# Substitutions in an antibody Fv against holo-[acyl-carrier-protein] synthase

Target, holo-[acyl-carrier-protein] synthase from Betaproteobacteria incertae sedis (residues unprefixed): MIYGIGTDIVTISRIDKPLQRFGERFTARFLSAVERQSPPAQALQAAWVAKRFAAKEAFLKALGMGLAGPVRLVDLTICHDTAGRPYFEYTPSVAALLAERSIKTIHLSISDEQTLACAFVVMEC

Starting Fv (heavy chain H: and light chain L:, each numbered sequentially): VH: QVQLVQSGAEVKKPGSSVKVSCKASGYSIKNYYMHWVRQAPGQGLEWIGYIFARDGSAEYNQKFKDKATITADESTNTAYMELSSLRSEDTAVYYCARGLGSTAYWGQGTLVTVSS VL: DIQMTQSPSTLSASVGDRVTITCSASSSDDNFHWYQQKPGKAPKLLIYTVFILQSGVPARFSGSGSGTEFTLTISSLQPDDFATYYCHQAYRGLNTFGQGTKVEVK

This is the structural model for those sequences.
């Protein structure tokens, strides 16, 4: 059964501008500590950051939350399996919230084009 | 097109109660948090609380825990906020809002006037 | 719990002016946002996550933050920008708005 669906589309330039100006002060607002430890080469960072922001926004939307809810973007980590498929890891507090709602499986898909990053999240219960 | 339509203005006496409705269309309220925010005349915004309609769980600003009760009815796709023991300082415009983040939608506001 | 101080309360400005509004928040780990409100209207989101401009918002608006201090800047004030501005902070599901800054015609 589908618990919720979330999508988000991010214009990469809206990420690139604050990234260029503020660097880690900007990304610390939404990237987990793990994600901040191994950023890609600078030329690739805007798209890389935009994809993670879109994925995390889509996660919150699938839960019916906005940025005013109890889940923080820094509580989420975008990981990739051996086939390169993206998935979420999250803090114990987020895991407990997901368990309370009987959410068993979370699917994540991420795509980007020249100027846009897009993420799609499906949560099953 | 997501839309939140609130009930009409109310004039109430001190000590009474009022229940403001917020009817959602274009989405199911059980899937999203609904927030309530008030604004007294000439004053700023105050967050009252939110509800997650699927399980009925609510969170309140401590200031409003004994004043406000937030509920939802998913069969009518409507959220409610009841204010008890009204005082003149409760005179305000009351807003419902789906999410306060990047995809927030706001109701048109409901004026509640408390006067003797 | 959450403490948020917004300044100034009122700001008189002319078209073309650079306008800066500040908020002090209780924690640097909080989600932090800016809203615009015109009389008789619901608030409108301008900037979310300290730095990100909401879609459809003019580029003259920008946000910044360092530690617990956050700013909203309007680089060249336009007639449509005379309004009241609120900062907003969320922490563990609890939400607080600043007391507001009214930007009015000088």
């Amino acid at each position: 059964m589908i618990y919720g669906i979330g999508t988000d589309i991010v214009t990469i330039s809206r990420i690139d501008k604050p990234l260029q100006r503020f660097g880690e002060r900007f990304t610390a607002r939404f990237l987990s500590a793990v994600e901040r430890q191994s950023p890609p080469a600078q030329a690739l960072q805007a798209a890389w950051v935009a994809k993670r922001f879109a994925a995390k926004e889509a996660f919150l939307k699938a839960l019916g939350m906005g940025l005013a809810g109890p889940v923080r973007l820094v509580d989420l980590t975008i990981c990739h399996d051996t086939a390169g498929r993206p998935y979420f890891e999250y803090t114990p507090s987020v895991a407990a919230l997901l368990a309370e709602r009987s959410i068993k499986t979370i699917h994540l898909s991420i795509s980007d084009e020249q100027t846009l990053a897009c993420a799609f999240v499906v949560m099953e219960c | 097109q997501v839309q939140l339509v609130q009930s009409g203005a109310e004039v109430k006496k001190p000590g009474s109660s009022v229940k403001v409705s917020c009817k959602a269309s274009g989405y199911s309220i059980k899937n999203y948090y609904m927030h309530w925010v008030r604004q007294a005349p000439g004053q700023g915004l105050e967050w009252i609380g939110y509800i997650f309609a699927r399980d009925g769980s609510a969170e309140y600003n401590q200031k409003f825990k004994d004043k406000a009760t937030i509920t939802a009815d998913e069969s009518t796709n409507t959220a409610y906020m009841e204010l008890s023991s009204l005082r003149s300082e409760d005179t305000a415009v009351y807003y419902c809002a789906r999410g306060l983040g990047s995809t927030a939608y706001w109701g048109q506001g409901t004026l509640v006037t408390v006067s003797s | 719990d959450i403490q948020m101080t917004q300044s100034p309360s009122t700001l008189s400005a002319s078209v073309g002016d650079r306008v800066t509004i500040t908020c002090s928040a209780s924690s640097s780990d909080d989600n932090f946002h800016w809203y615009q409100q015109k009389p008789g209207k619901a608030p409108k989101l301008l900037i979310y996550t300290v730095f990100i401009l909401q879609s459809g918002v003019p580029a003259r608006f920008s946000g910044s933050g360092s530690g617990t201090e956050f700013t909203l800047t309007i680089s060249s004030l336009q007639p449509d920008d005379f309004a009241t501005y609120y900062c907003h902070q969320a922490y563990r599901g609890l939400n607080t708005f600043g007391q507001g800054t009214k930007v009015e015609v000088k």

All structures and binding effects here are computed, not measured.

## H:T103D

The H:T103D variant is evaluated against the starting design, and its predicted binding is far better. In CDR-H3, H:T103 simply rests against the helical target residue K61, whereas aspartate forms a salt bridge with it. Pairing the lysine's positive charge is the likely benefit, although this contact fades in later models. The variant becomes the incumbent.

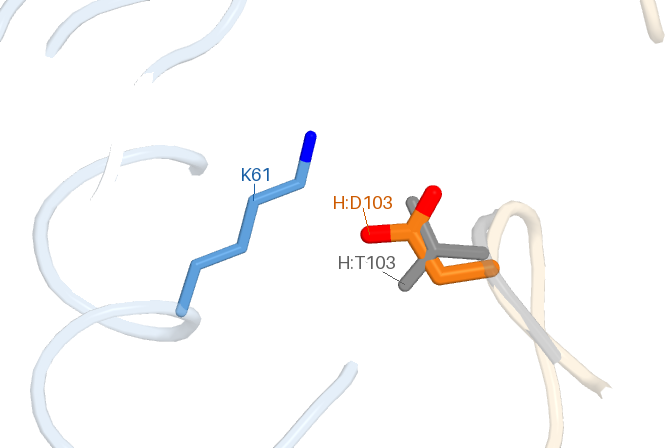
H:T103D beside target K61, with the old side chain gray, the new one orange and target residues blue. Each close-up shows one of several predicted models, with close polar atoms joined by dashes; the text goes by what most predictions agree on, which may be fewer bonds.

## H:G99N

Predicted affinity following H:G99N, with the incumbent as reference, increases. The CDR-H3 glycine has no lasting contact with the target, while asparagine reaches M65 and G66 in a target loop. A modest side chain plausibly fills space that glycine leaves empty. The substitution is carried forward with H:T103D.

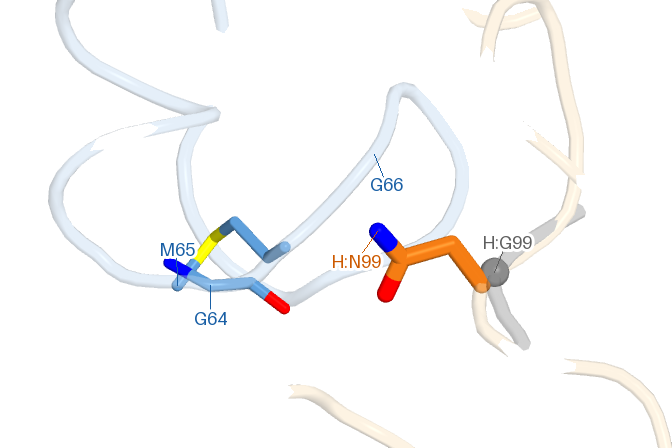
H:G99N with target G64, M65 and G66.

## L:D30G/L:I52M

With L:D30G/L:I52M, binding is expected to improve. In CDR-L1, position L:30 goes from lying against R29 to hydrogen bonding with it through the backbone, and neighboring L:D29 gains a backbone hydrogen bond to R72. Glycine's flexibility may let the loop settle into this arrangement.

In CDR-L2, methionine keeps the isoleucine's contacts with F26 and F53 and adds I15, as suits a longer, flexible side chain in a hydrophobic patch. Neither substitution is tested alone, so the credit cannot be divided. Both join the incumbent.

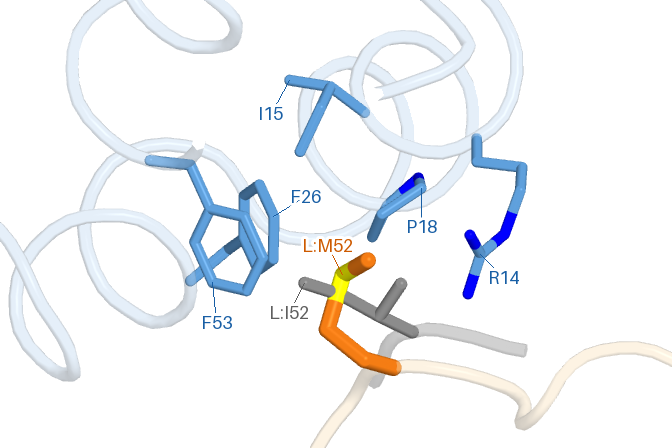
L:I52M with target R14, I15, P18, F26 and F53.

## H:D103Y/L:G93W

For H:D103Y/L:G93W, the predicted direction of binding is downward. H:D103 by now only grazes K61; tyrosine lies against that lysine and hydrogen bonds to E57. In CDR-L3, L:G93 skims A68, G69 and P70, while tryptophan contacts M65, P70 and L97.

These additions come with losses: H:Y33 parts from P70, H:H35 from A68 and H:N99 from M65. The large rings may displace existing contacts with the target loop, and removing the negative charge near K61 may also cost something. The effects are not separated, and the incumbent stays.

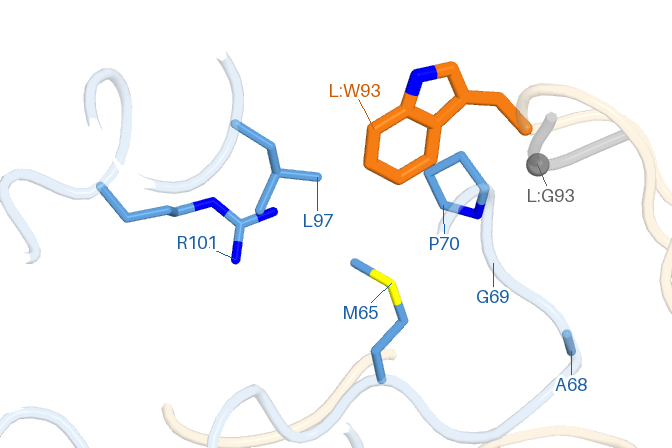
L:G93W with target M65, A68, G69, P70, L97 and R101.

## H:Y32H

The H:Y32H variant is compared with the incumbent, and its computed binding is equivalent. Either ring at this CDR-H1 position lies against G64, so the tyrosine hydroxyl appears dispensable. H:N31 gains a hydrogen bond to the Y3 backbone as H:R54 loses one, and H:N99 loses contact with M65. The substitution is not kept.

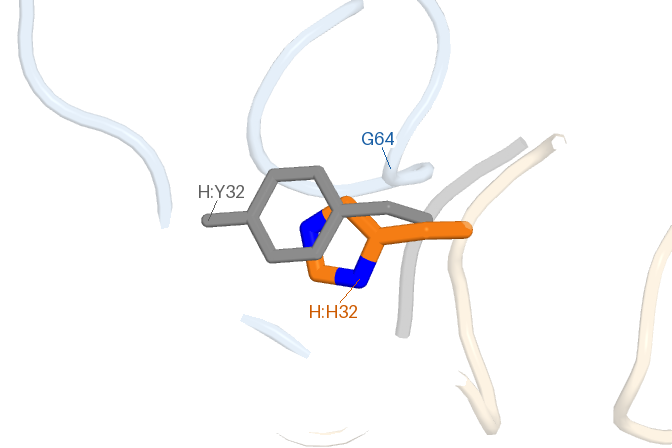
H:Y32H with target G64.

## H:Y32H/H:F52D

Modelled affinity following H:Y32H/H:F52D is maintained. The histidine now only brushes G64. In CDR-H2, aspartate replaces the phenylalanine's packing against R101 with a salt bridge. Meanwhile H:Y33 loses P70, and H:N99 loses M65 and G66. These losses may offset the new charge pair, or the pair may be worth little once the cost of shedding water is paid. The incumbent is unchanged.

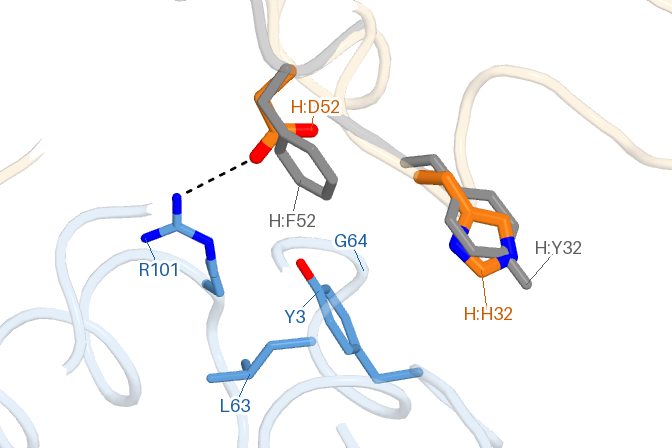
H:F52D and H:Y32H with target Y3, L63, G64 and R101.

## L:L53W

If L:L53W were made, binding would be expected to stay about the same. This CDR-L2 residue hydrogen bonds to R14 through its backbone, which tryptophan does just as leucine does. The larger side chain finds no additional partner, consistent with the neutral result. Leucine stays.

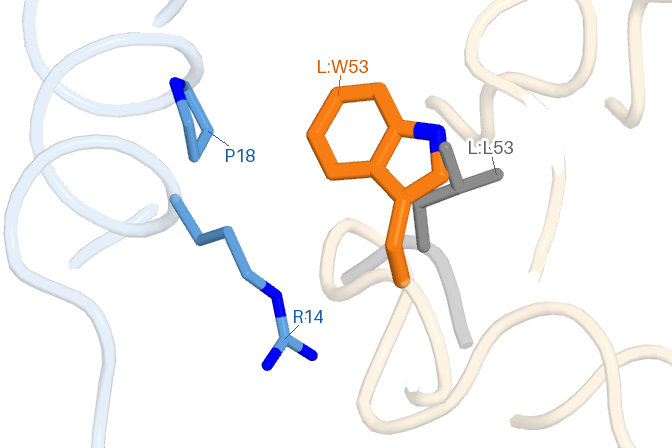
L:L53W with target R14 and P18.

## L:N95L

L:N95L sends predicted binding sharply downward. The CDR-L3 asparagine hydrogen bonds to the backbone of A68, whereas leucine can only press against that residue. H:H35 and H:L100 both lose their contacts with A68, and the L:D29 bond to R72 disappears. A branched, nonpolar side chain probably leaves a backbone polar group unpaired while disturbing the cluster around A68. The variant is dropped.

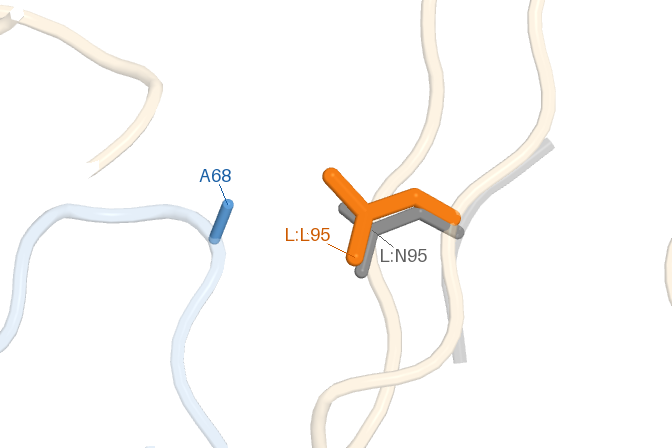
L:N95L with target A68.

## H:F52I

Set against the incumbent, the H:F52I variant is predicted to bind equivalently. The phenylalanine ring lies against R101, while isoleucine hardly reaches it. Giving up this contact at no evident cost suggests that it contributes little. The substitution is not adopted.

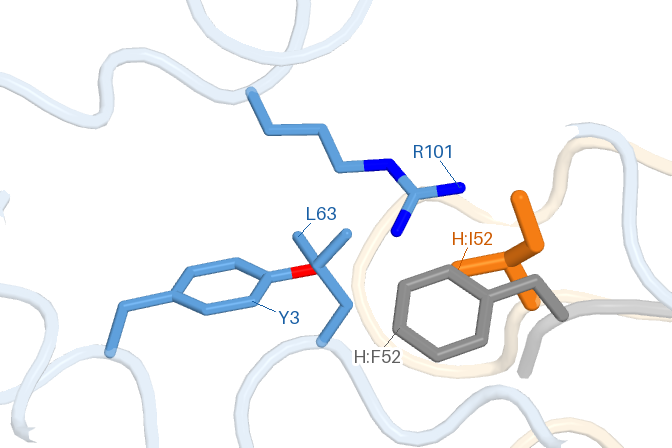
H:F52I with target Y3, L63 and R101.

## H:F52N/L:R92G

Computed affinity following H:F52N/L:R92G holds level. Asparagine makes only glancing contact with Y3 and R101, and CDR-L3 position L:92 is marginal to P70 as either arginine or glycine. H:Y33 again loses P70, and H:N99 loses M65 and G66, without evident penalty. With aromatic, aliphatic, acidic and neutral polar residues all tolerated, H:52 looks permissive. The incumbent remains.

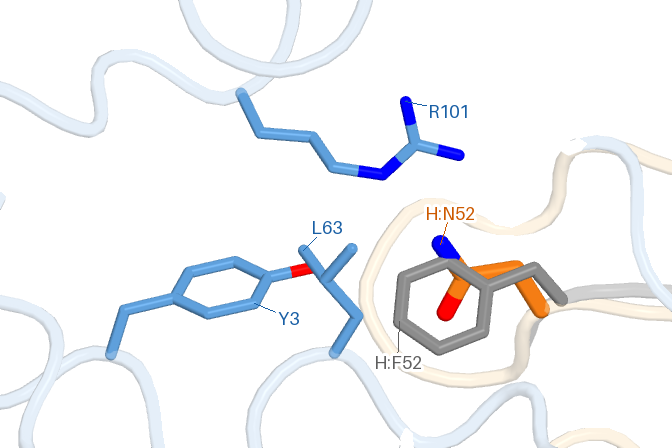
H:F52N with target Y3, L63 and R101.

## H:S102T/L:N95S

With H:S102T/L:N95S, binding is expected to be essentially unaffected. In CDR-H3, H:S102 sits at the fringe of E57 and L67, while threonine contacts L67 and hydrogen bonds to its backbone. Serine at L:95 gives up the hydrogen bond to A68 and scarcely meets it. H:N31 gains contact with Y3, but the H:Y33 bond to G64, the H:R54 bond to Y3 and the H:H35 contact with A68 are lost.

Losing the L:N95 hydrogen bond is therefore not always costly. A small polar serine may fit where leucine does not, or the threonine may compensate. Neither substitution is kept.

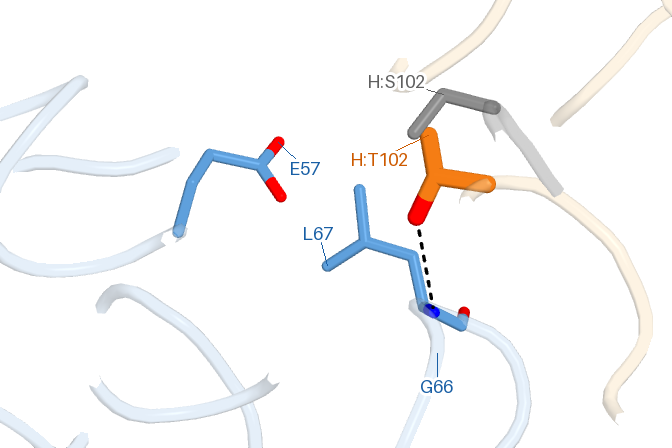
H:S102T with target E57, G66 and L67.

## H:Y33K

For H:Y33K, the predicted trend in binding is steeply downward. The CDR-H1 tyrosine lies across G64, M65, P70 and R101, hydrogen bonds to R101, and makes a backbone-to-backbone hydrogen bond with G64. Lysine retains only the backbone bond and the contact with M65. H:H35 also loses A68, and H:N99 loses M65 and G66.

A new salt bridge from H:D55 to R101 does not rescue the variant. The broad ring probably supports this part of the interface, and a flexible positive side chain near R101 is a poor replacement. Tyrosine stays.

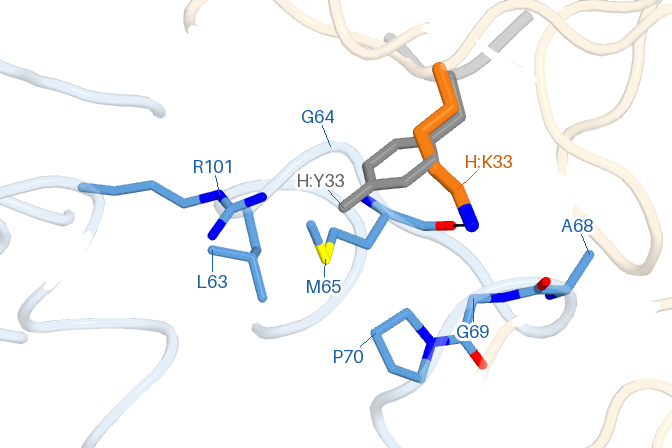
H:Y33K with target L63, G64, M65, A68, G69, P70 and R101.

## L:Y91F

The L:Y91F variant is weighed against the incumbent, and its modelled binding is comparable. The CDR-L3 tyrosine only just reaches R72, and phenylalanine makes no persistent target contact. The hydroxyl seems to add little. The incumbent is retained.

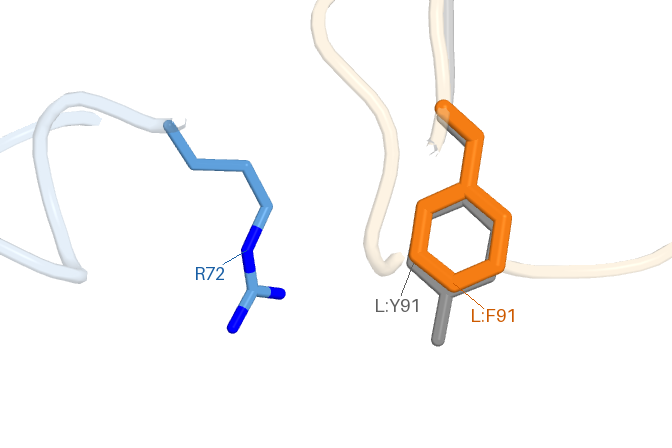
L:Y91F with target R72.

## L:F51V

Predicted affinity following L:F51V decreases. The CDR-L2 phenylalanine nestles among F22, R25, F26 and R29 on the target's helical surface. Valine keeps F22 and F26 and picks up P18, but loses both arginines. The backbone hydrogen bonds from L:G65 to R25 and L:D29 to R72 also go, and new contacts of L:M52 with R14 and L:F70 with R29 do not make up the difference. An aromatic face likely suits this mix of rings and arginines better than a short aliphatic group. Phenylalanine stays.

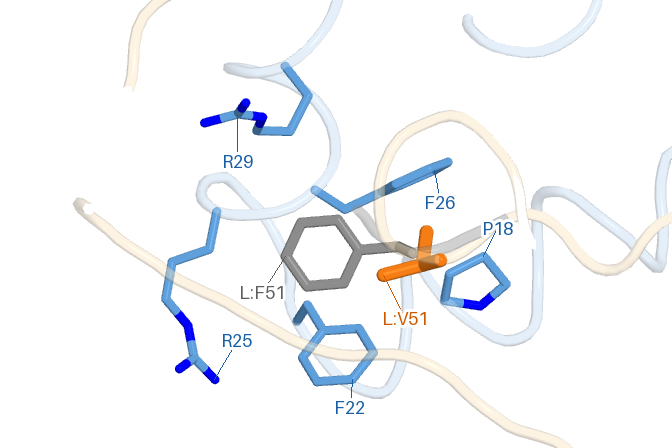
L:F51V with target P18, F22, R25, F26 and R29.

## The resulting design

The best design carries H:G99N/H:T103D/L:D30G/L:I52M. It is predicted to bind far better than the start, with a confidently modelled interface.

Its sequence: VH: QVQLVQSGAEVKKPGSSVKVSCKASGYSIKNYYMHWVRQAPGQGLEWIGYIFARDGSAEYNQKFKDKATITADESTNTAYMELSSLRSEDTAVYYCARNLGSDAYWGQGTLVTVSS VL: DIQMTQSPSTLSASVGDRVTITCSASSSDGNFHWYQQKPGKAPKLLIYTVFMLQSGVPARFSGSGSGTEFTLTISSLQPDDFATYYCHQAYRGLNTFGQGTKVEVK

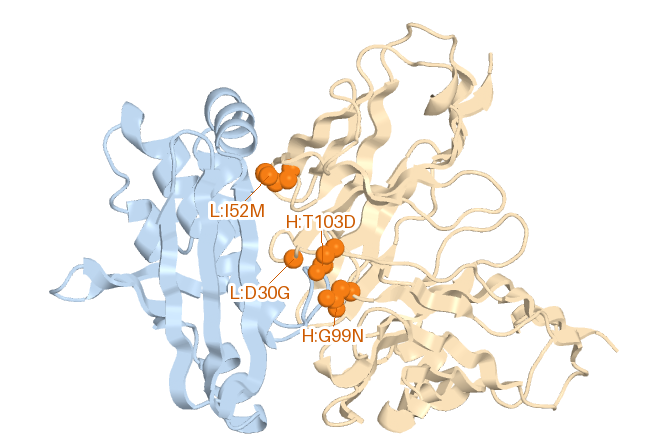
The whole final complex, with the target pale blue, the binder pale orange and side chains that differ from the start as orange spheres.

## What the predictions favor

At the target loop from G64 to P70, the predictions favor tyrosine at H:33, spanning the loop and R101, and asparagine over glycine at H:99. They also favor a small polar residue at L:95, where asparagine bonds to the A68 backbone alongside the contacts from H:H35 and H:L100. Aspartate at H:103 near K61 gives the largest predicted gain, though its salt bridge is absent from the final model.

On the helical surface, they favor an aromatic residue at L:51 among F22, R25, F26 and R29. Methionine at L:52, reaching I15, F26 and F53, is favored together with glycine at L:30, whose backbone bonds to R29.

The substitutions tried at H:32, H:52, L:53, L:91 and L:92 make little predicted difference. The changes to avoid are lysine at H:33, leucine at L:95, valine at L:51, and the pairing of large aromatics at H:103 and L:93, whose new contacts come at the expense of established ones.